A nanobody against a secretion system sorting domain

The target is a secretion system C-terminal sorting domain-containing protein from unclassified Bacteroidota. The site is a face of beta strands and an adjoining loop, where basic residues flank a nonpolar patch.

Target sequence: MKYKGNILVRQKLIALDVFPNPATTQVSFVLPEHQANTGHQALLRIFDLSGKQMAQIQVRDGKAVWNCGTIKPGLYVYSTALNGQKITGKIVVKQ

Starting nanobody: QVQLVETGGGSVQAGDSLTLSCAASERLLDFNAIGWYRQVPGKEREPVAALWNRNGDTNYADSVEGRFTISRDNAKNTMYLRMSSLKPEDTAVYYCAAERIDDSLDMNVYWGQGTQVTVSS

The predicted pose of the binder on its target:
Amino acid sequence: MKYKGNILVRQKLIALDVFPNPATTQVSFVLPEHQANTGHQALLRIFDLSGKQMAQIQVRDGKAVWNCGTIKPGLYVYSTALNGQKITGKIVVKQ
Amino acid sequence: QVQLVETGGGSVQAGDSLTLSCAASERLLDFNAIGWYRQVPGKEREPVAALWNRNGDTNYADSVEGRFTISRDNAKNTMYLRMSSLKPEDTAVYYCAAERIDDSLDMNVYWGQGTQVTVSS
Repeated sequence: MKYKGNILVRQKLIALDVFPNPATTQVSFVLPEHQANTGHQALLRIFDLSGKQMAQIQVRDGKAVWNCGTIKPGLYVYSTALNGQKITGKIVVKQ
Repeated sequence: QVQLVETGGGSVQAGDSLTLSCAASERLLDFNAIGWYRQVPGKEREPVAALWNRNGDTNYADSVEGRFTISRDNAKNTMYLRMSSLKPEDTAVYYCAAERIDDSLDMNVYWGQGTQVTVSS
């Protein structure tokens, strides 16, 4: 049995694919195909560790892209919502 | 109102160990993450260690990895930073922090007032 990405067993959990991480110029956020079929737009926000908002990006067709090529290297936090569930995680930006 | 209070700072010699404590006025599990930061005068505050409450993951600055350990005691609403093998470059004011993503998806960060750590050669 082979393992890929962050999926190990059951797909009942909402999984958001975030790549590349670490990132240099951009980060893609991809929702599972079935959970992206709502047709509505969602917002994804990016913060530095002090809570300063670095970006607000509209999620369209289950995808969002953050252009981070001019962002200081460091650790950042993203937040979004899917089906009323908050999804958060960490992003490492490198030069 | 969230309050965080650091204790345990002081002056030590290079190679010594020191443990910082941070007491919170709310349950630590009510935050998405908790962490420690430090600041040298004239420089930006930098992250040192973070702990994600959802899964217990930790992250450390490269300069402290293997020497510092973040931990928590949820019953006491207290987080800790155990610092070992201290170096003069670890001299800074250390701040504990807690972050919470609210229902509007905004990140709120709450800070302590800081505790000084000084490491002499």

Numbering runs sequentially along each chain and follows no antibody scheme. All structures and binding effects are computational predictions, with no experimental measurement behind them.

At the start, the binder's CDR3 reaches target Arg45, Phe47, Val77, Ser79 and Lys86, its CDR2 meets target Lys90, and its framework rests against target Leu49. Each step is made on the best design so far, called the baseline, and compared with it.

The first step is E99L, and the modeled complex suggests that it tightens binding greatly. In CDR3, Glu99 only grazes target Val77, whereas Leu99 packs against target Leu49. Binder Ile101 also gains contact with target Val77, and binder Leu105 with target Ser79, although a framework salt bridge to target Lys72 is lost. Removing a charge beside the nonpolar patch probably accounts for the gain. The change is kept.

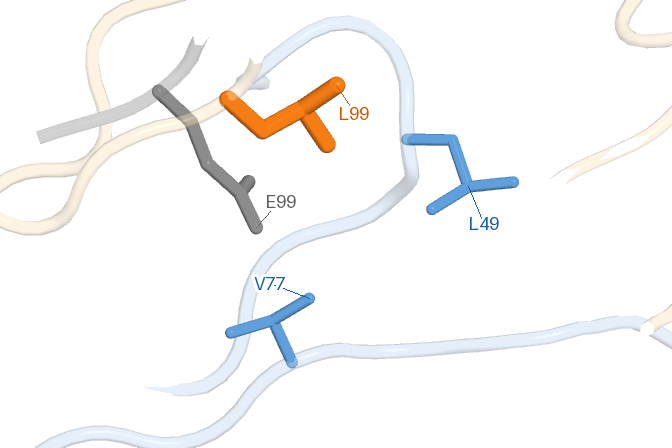
E99L beside target Leu49 and Val77, with the old side chain gray, the new one orange and target residues blue. Throughout, dashed lines are the polar contacts of just the one model drawn; a bond that most other predictions lack is treated as absent in the text.

Variant L99I/D102W/L105Q/M107R shows a large loss in predicted affinity. No reliable pose emerges, so its contacts are unknown. In the baseline, binder Leu105 lies along target Ser79 to Ala81, and binder Met107 covers target Phe47, Leu49 and Val77. Polar replacements may suit these surfaces poorly, but no single change can be blamed.

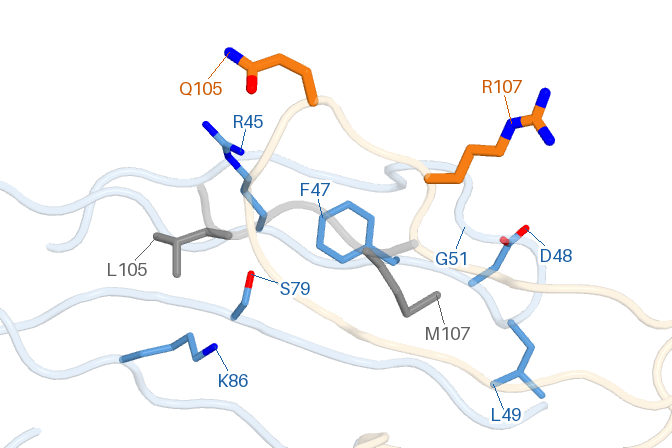
L105Q and M107R laid onto the earlier pose, near target Arg45, Phe47, Leu49, Ser79 and Lys86.

Once L105K is made, the modeled interaction is severely undermined. Lysine still reaches target Thr80, Ala81 and Lys86, but loses both the packing and the backbone hydrogen bond with target Ser79. A positive charge is probably also unwelcome near target Arg45 and Lys86.

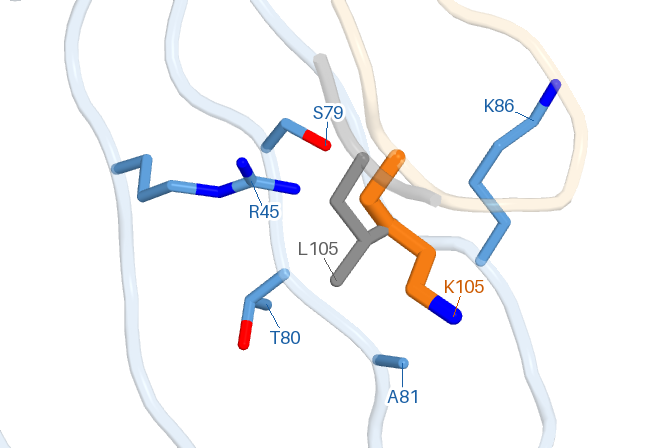
L105K with target Arg45, Ser79, Thr80, Ala81 and Lys86.

Following N32H/N55L/S104Q/V109Q, the target is expected to be bound far worse than by the baseline. Binder Gln109 adds a hydrogen bond to the backbone of target Leu49, but binder Leu99 loses its contact with that residue. In CDR1, His32 packs against target Thr88 where Asn32 made a hydrogen bond. These mixed shifts do not clearly explain so large a loss.

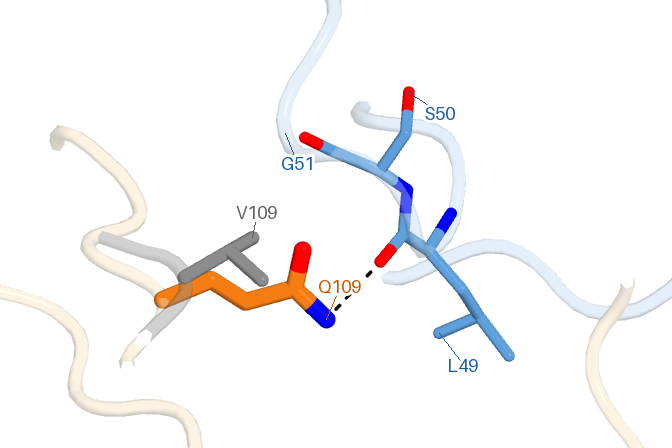
V109Q beside target Leu49, Ser50 and Gly51.

With L105F, the binder is predicted to be looser than the baseline. Phenylalanine keeps the backbone hydrogen bond to target Ser79 and most of the packing, but no longer packs against Ser79 itself. The penalty is milder than with lysine, suggesting that nonpolar character helps here and that shape matters too.

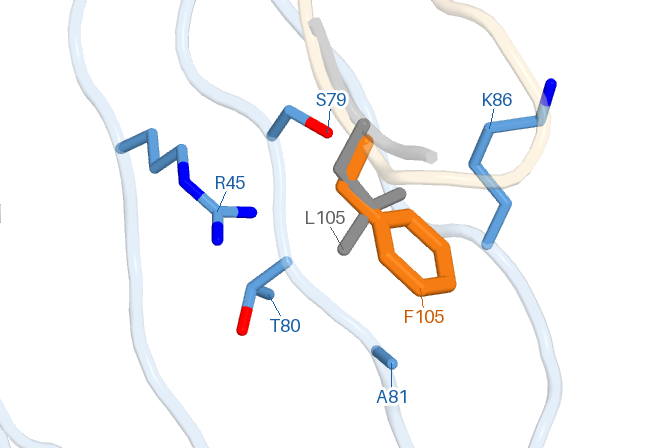
L105F among target Arg45, Ser79, Thr80, Ala81 and Lys86.

For W52Q, computed binding deteriorates sharply relative to the baseline. In CDR2, Trp52 spans target Val77, Gly89 and Lys90, and with glutamine the binder cannot be placed confidently. A smaller polar side chain presumably cannot replace that broad ring.

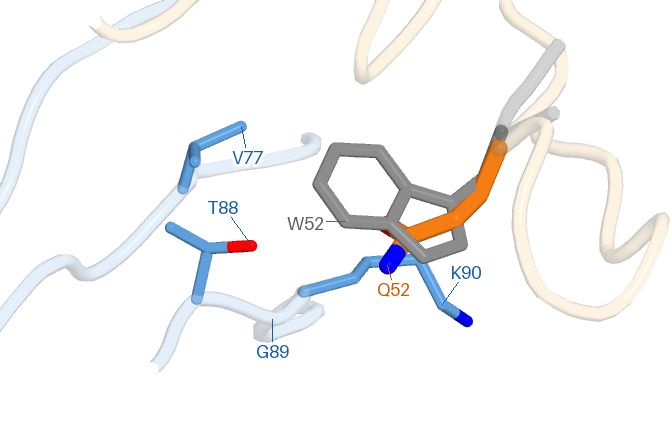
W52Q with target Val77, Thr88, Gly89 and Lys90.

The next step is R54K, and the modeled complex suggests that binding is about the same. Binder Arg54 hydrogen-bonds to the side chain and backbone of target Thr88, while Lys54 holds no lasting contact. Those bonds therefore seem to contribute little, and the baseline stays as it is.

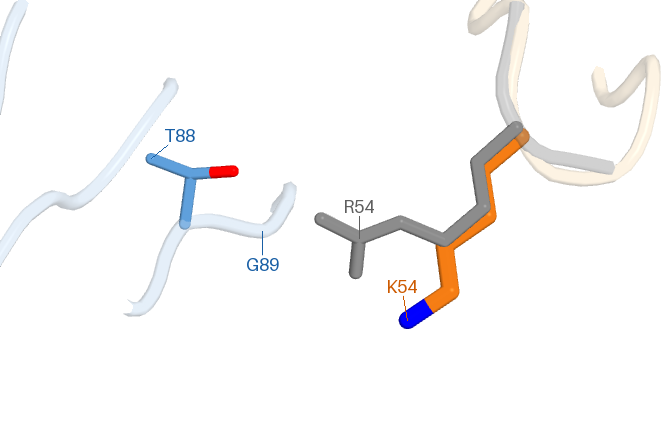
R54K near target Thr88 and Gly89.

Variant R54T/D57G/D106S/V109Y brings a large loss in computed affinity and has no dependable pose. It removes two acids that form salt bridges, binder Asp57 with target Lys90 and binder Asp106 with target Arg45, and enlarges the side chain beside target Ser50. Lost charge pairing and crowding are both plausible causes, but they cannot be separated.

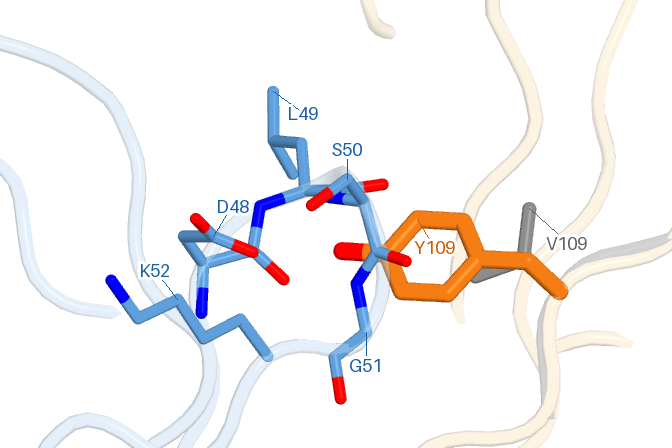
V109Y laid onto the earlier pose, beside target Asp48 to Lys52.

Once L105E is made, the predicted interaction is greatly weakened. Glutamate forms a salt bridge with target Arg45 and a hydrogen bond to the backbone of target Ala81, but gives up leucine's contacts with target Ser79, Thr80 and Lys86. Even a complementary charge apparently fails to repay the lost fit.

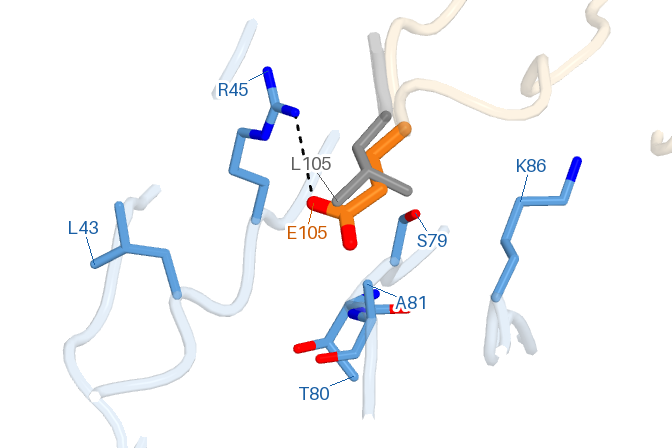
L105E with target Leu43, Arg45, Ser79, Ala81 and Lys86.

Following N32D/W52F/S104G/D106G, the target is expected to be bound less well. Binder Asp32 gains a salt bridge to target Lys86 as binder Asp103 loses its own. Binder Phe52 keeps target Val77 and Lys90 but misses Gly89, and binder Gly106 cannot pair with target Arg45. The glycines may also loosen CDR3, though the share of each change is unknown.

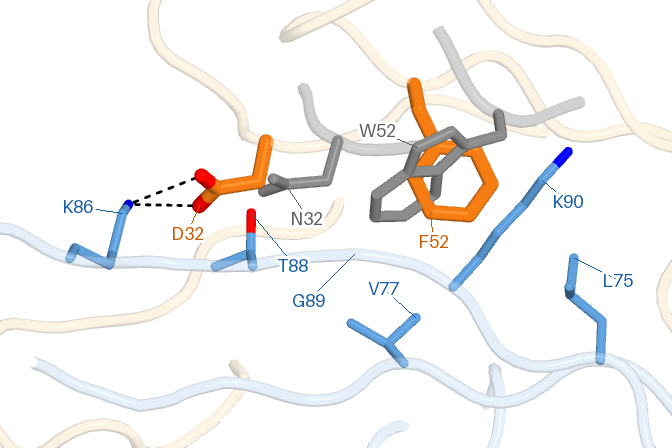
W52F and N32D with target Val77, Lys86, Thr88, Gly89 and Lys90.

With I101D, the binder is predicted to be far looser than the baseline. Binder Ile101 sits among target Phe47, Val77, Ser79 and Thr88, with its backbone bonded to target Lys86. Aspartate yields no trustworthy pose, probably because burying a charge in the middle of the site is costly.

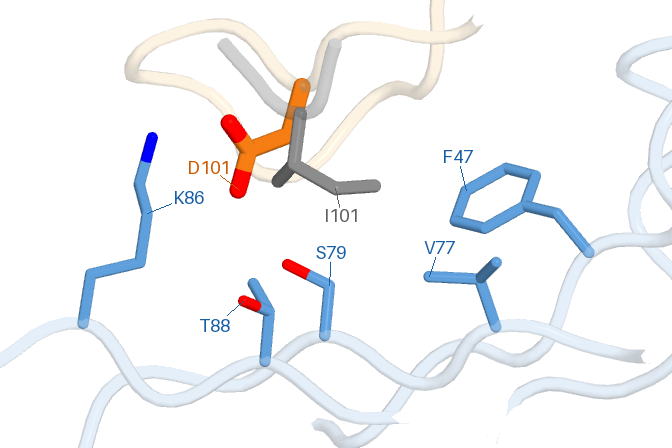
I101D among target Phe47, Val77, Ser79, Lys86 and Thr88.

For N55L/D57N/L105Y/V109Q, modeled binding deteriorates greatly, and the binder's placement is uncertain. The variant removes the charge that pairs with target Lys90 and puts a ring at binder position 105, where phenylalanine was already unfavorable. Either could contribute, as could the other two changes.

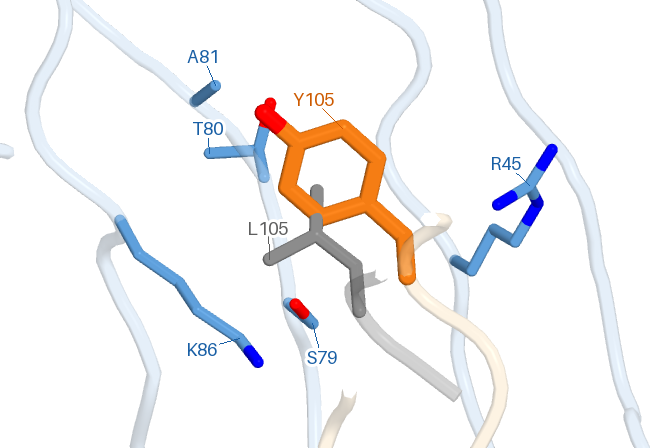
L105Y beside target Arg45, Ser79, Thr80, Ala81 and Lys86.

The modeled complex suggests that D106E leaves binding essentially unchanged. Glutamate keeps the salt bridge to target Arg45, so this pairing appears to tolerate a longer side chain. The baseline still carries E99L alone.

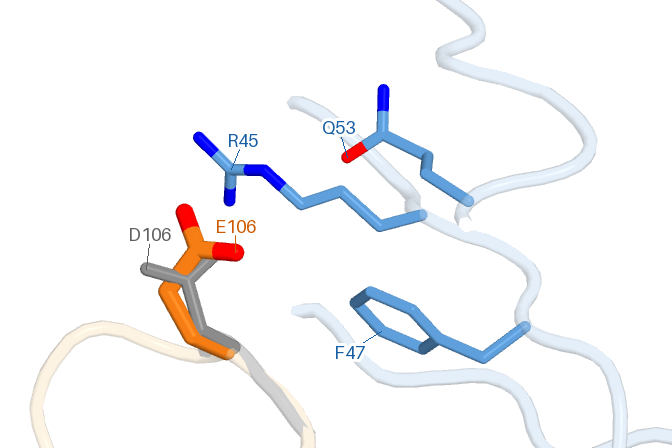
D106E with target Arg45, Phe47 and Gln53.

Variant M107L shows a gain in predicted affinity. Leucine retains target Phe47 and Val77 and trades target Leu49 for Gly51. Binder Asn59 gains a hydrogen bond to target Lys90, while binder Leu99 loses contact with target Leu49. The branched, less flexible side chain may fit the nonpolar patch better, although the contacts alone do not settle this. The change joins the baseline.

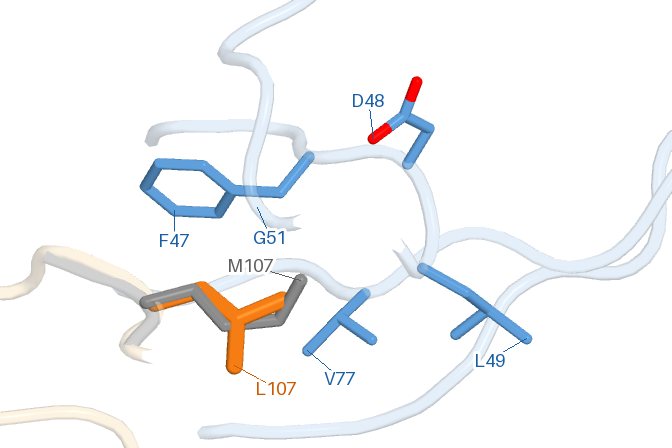
M107L among target Phe47, Leu49, Gly51 and Val77.

Once A33I/R54S/I101V/D106Y is made, the computed interaction is strengthened. In CDR1, Ile33 reaches target Val77, where alanine had no stable contact. Binder Tyr106 replaces the salt bridge to target Arg45 with a hydrogen bond and packs against both Arg45 and Phe47. The smaller binder Val101 keeps target Ser79 and Thr88 and its backbone bond, but releases target Phe47 and Val77. Binder Ser54 makes no lasting contact, and binder Leu99 regains target Leu49. Ile33 and Tyr106 may be covering what Val101 vacates, but the gain belongs to the set, and all four changes are kept.

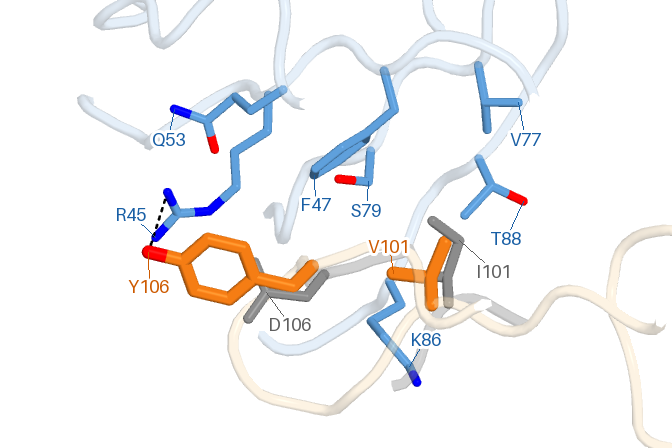
I101V and D106Y with target Arg45, Phe47, Val77, Ser79, Lys86 and Thr88.

Following S104I, the target is expected to be bound about as well as by the baseline. Both residues bond to target Arg45 through their backbone, which probably explains why the side chain matters little. Serine is retained.

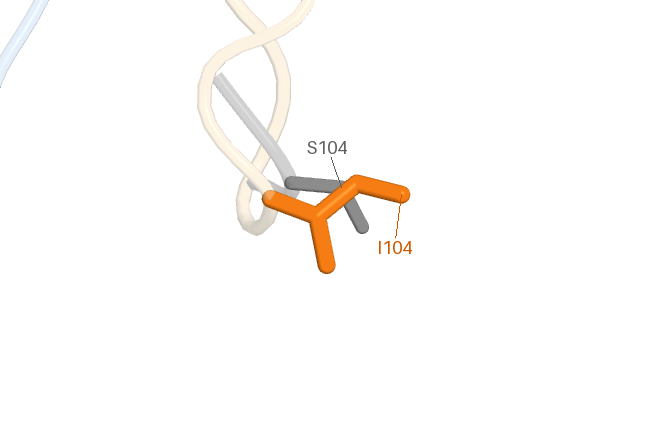
S104I, with no target residue near enough to be drawn.

With N32T, predicted binding is on par with the baseline. Asparagine and threonine both merely brush target Thr88, so there seems little to gain or lose, and the change is not adopted.

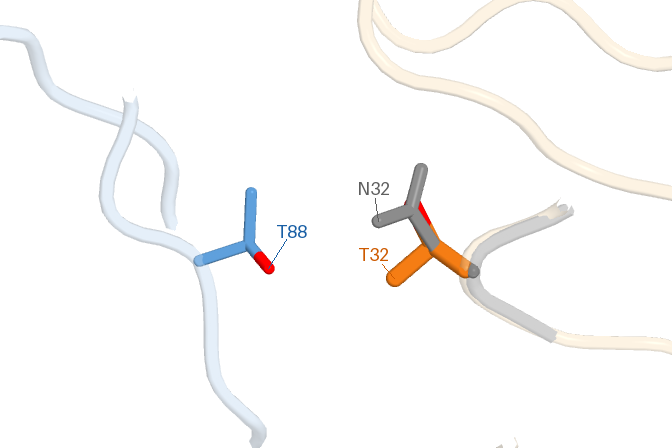
N32T near target Thr88.

The best design overall is A33I/R54S/E99L/I101V/D106Y/M107L. It is predicted to bind far better than the starting nanobody, and its interface is modeled with confidence.

Final sequence: QVQLVETGGGSVQAGDSLTLSCAASERLLDFNIIGWYRQVPGKEREPVAALWNSNGDTNYADSVEGRFTISRDNAKNTMYLRMSSLKPEDTAVYYCAALRVDDSLYLNVYWGQGTQVTVSS

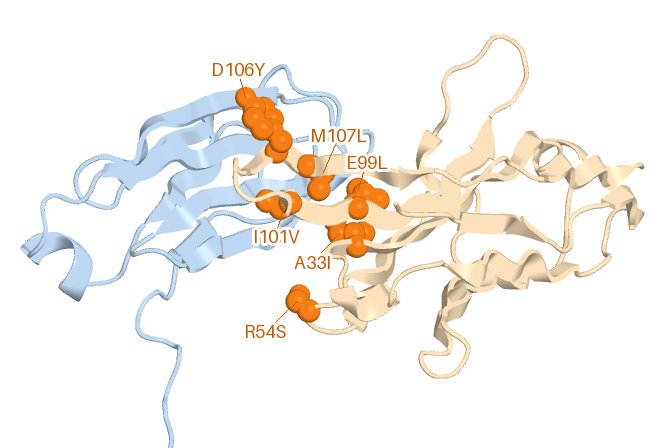
The final complex, with the target pale blue, the binder pale orange and side chains that differ from the start as orange spheres.

The predictions favor a binder that covers target Phe47, Leu49, Val77 and the neighboring strand surface with branched nonpolar side chains. CDR3 carries most of this interface, with leucine at 99, 105 and 107 and valine or isoleucine at 101, supported by the binder's broad Trp52 and, in the best design, Ile33. Backbone hydrogen bonds from binder positions 101, 104 and 105 hold the loop to target Lys86, Arg45 and Ser79, while framework Tyr37 and Pro47 meet target Leu49.

At the basic rim, the favored design pairs binder Asp57 with target Lys90 and binder Asp103 with target Lys86, and either an acid or tyrosine at binder position 106 can engage target Arg45. Binder positions 32, 54 and 104 tolerate the single changes tried. The predictions argue against an acid at 99 or 101, either charge or an aromatic ring at 105, and a smaller polar residue in place of Trp52.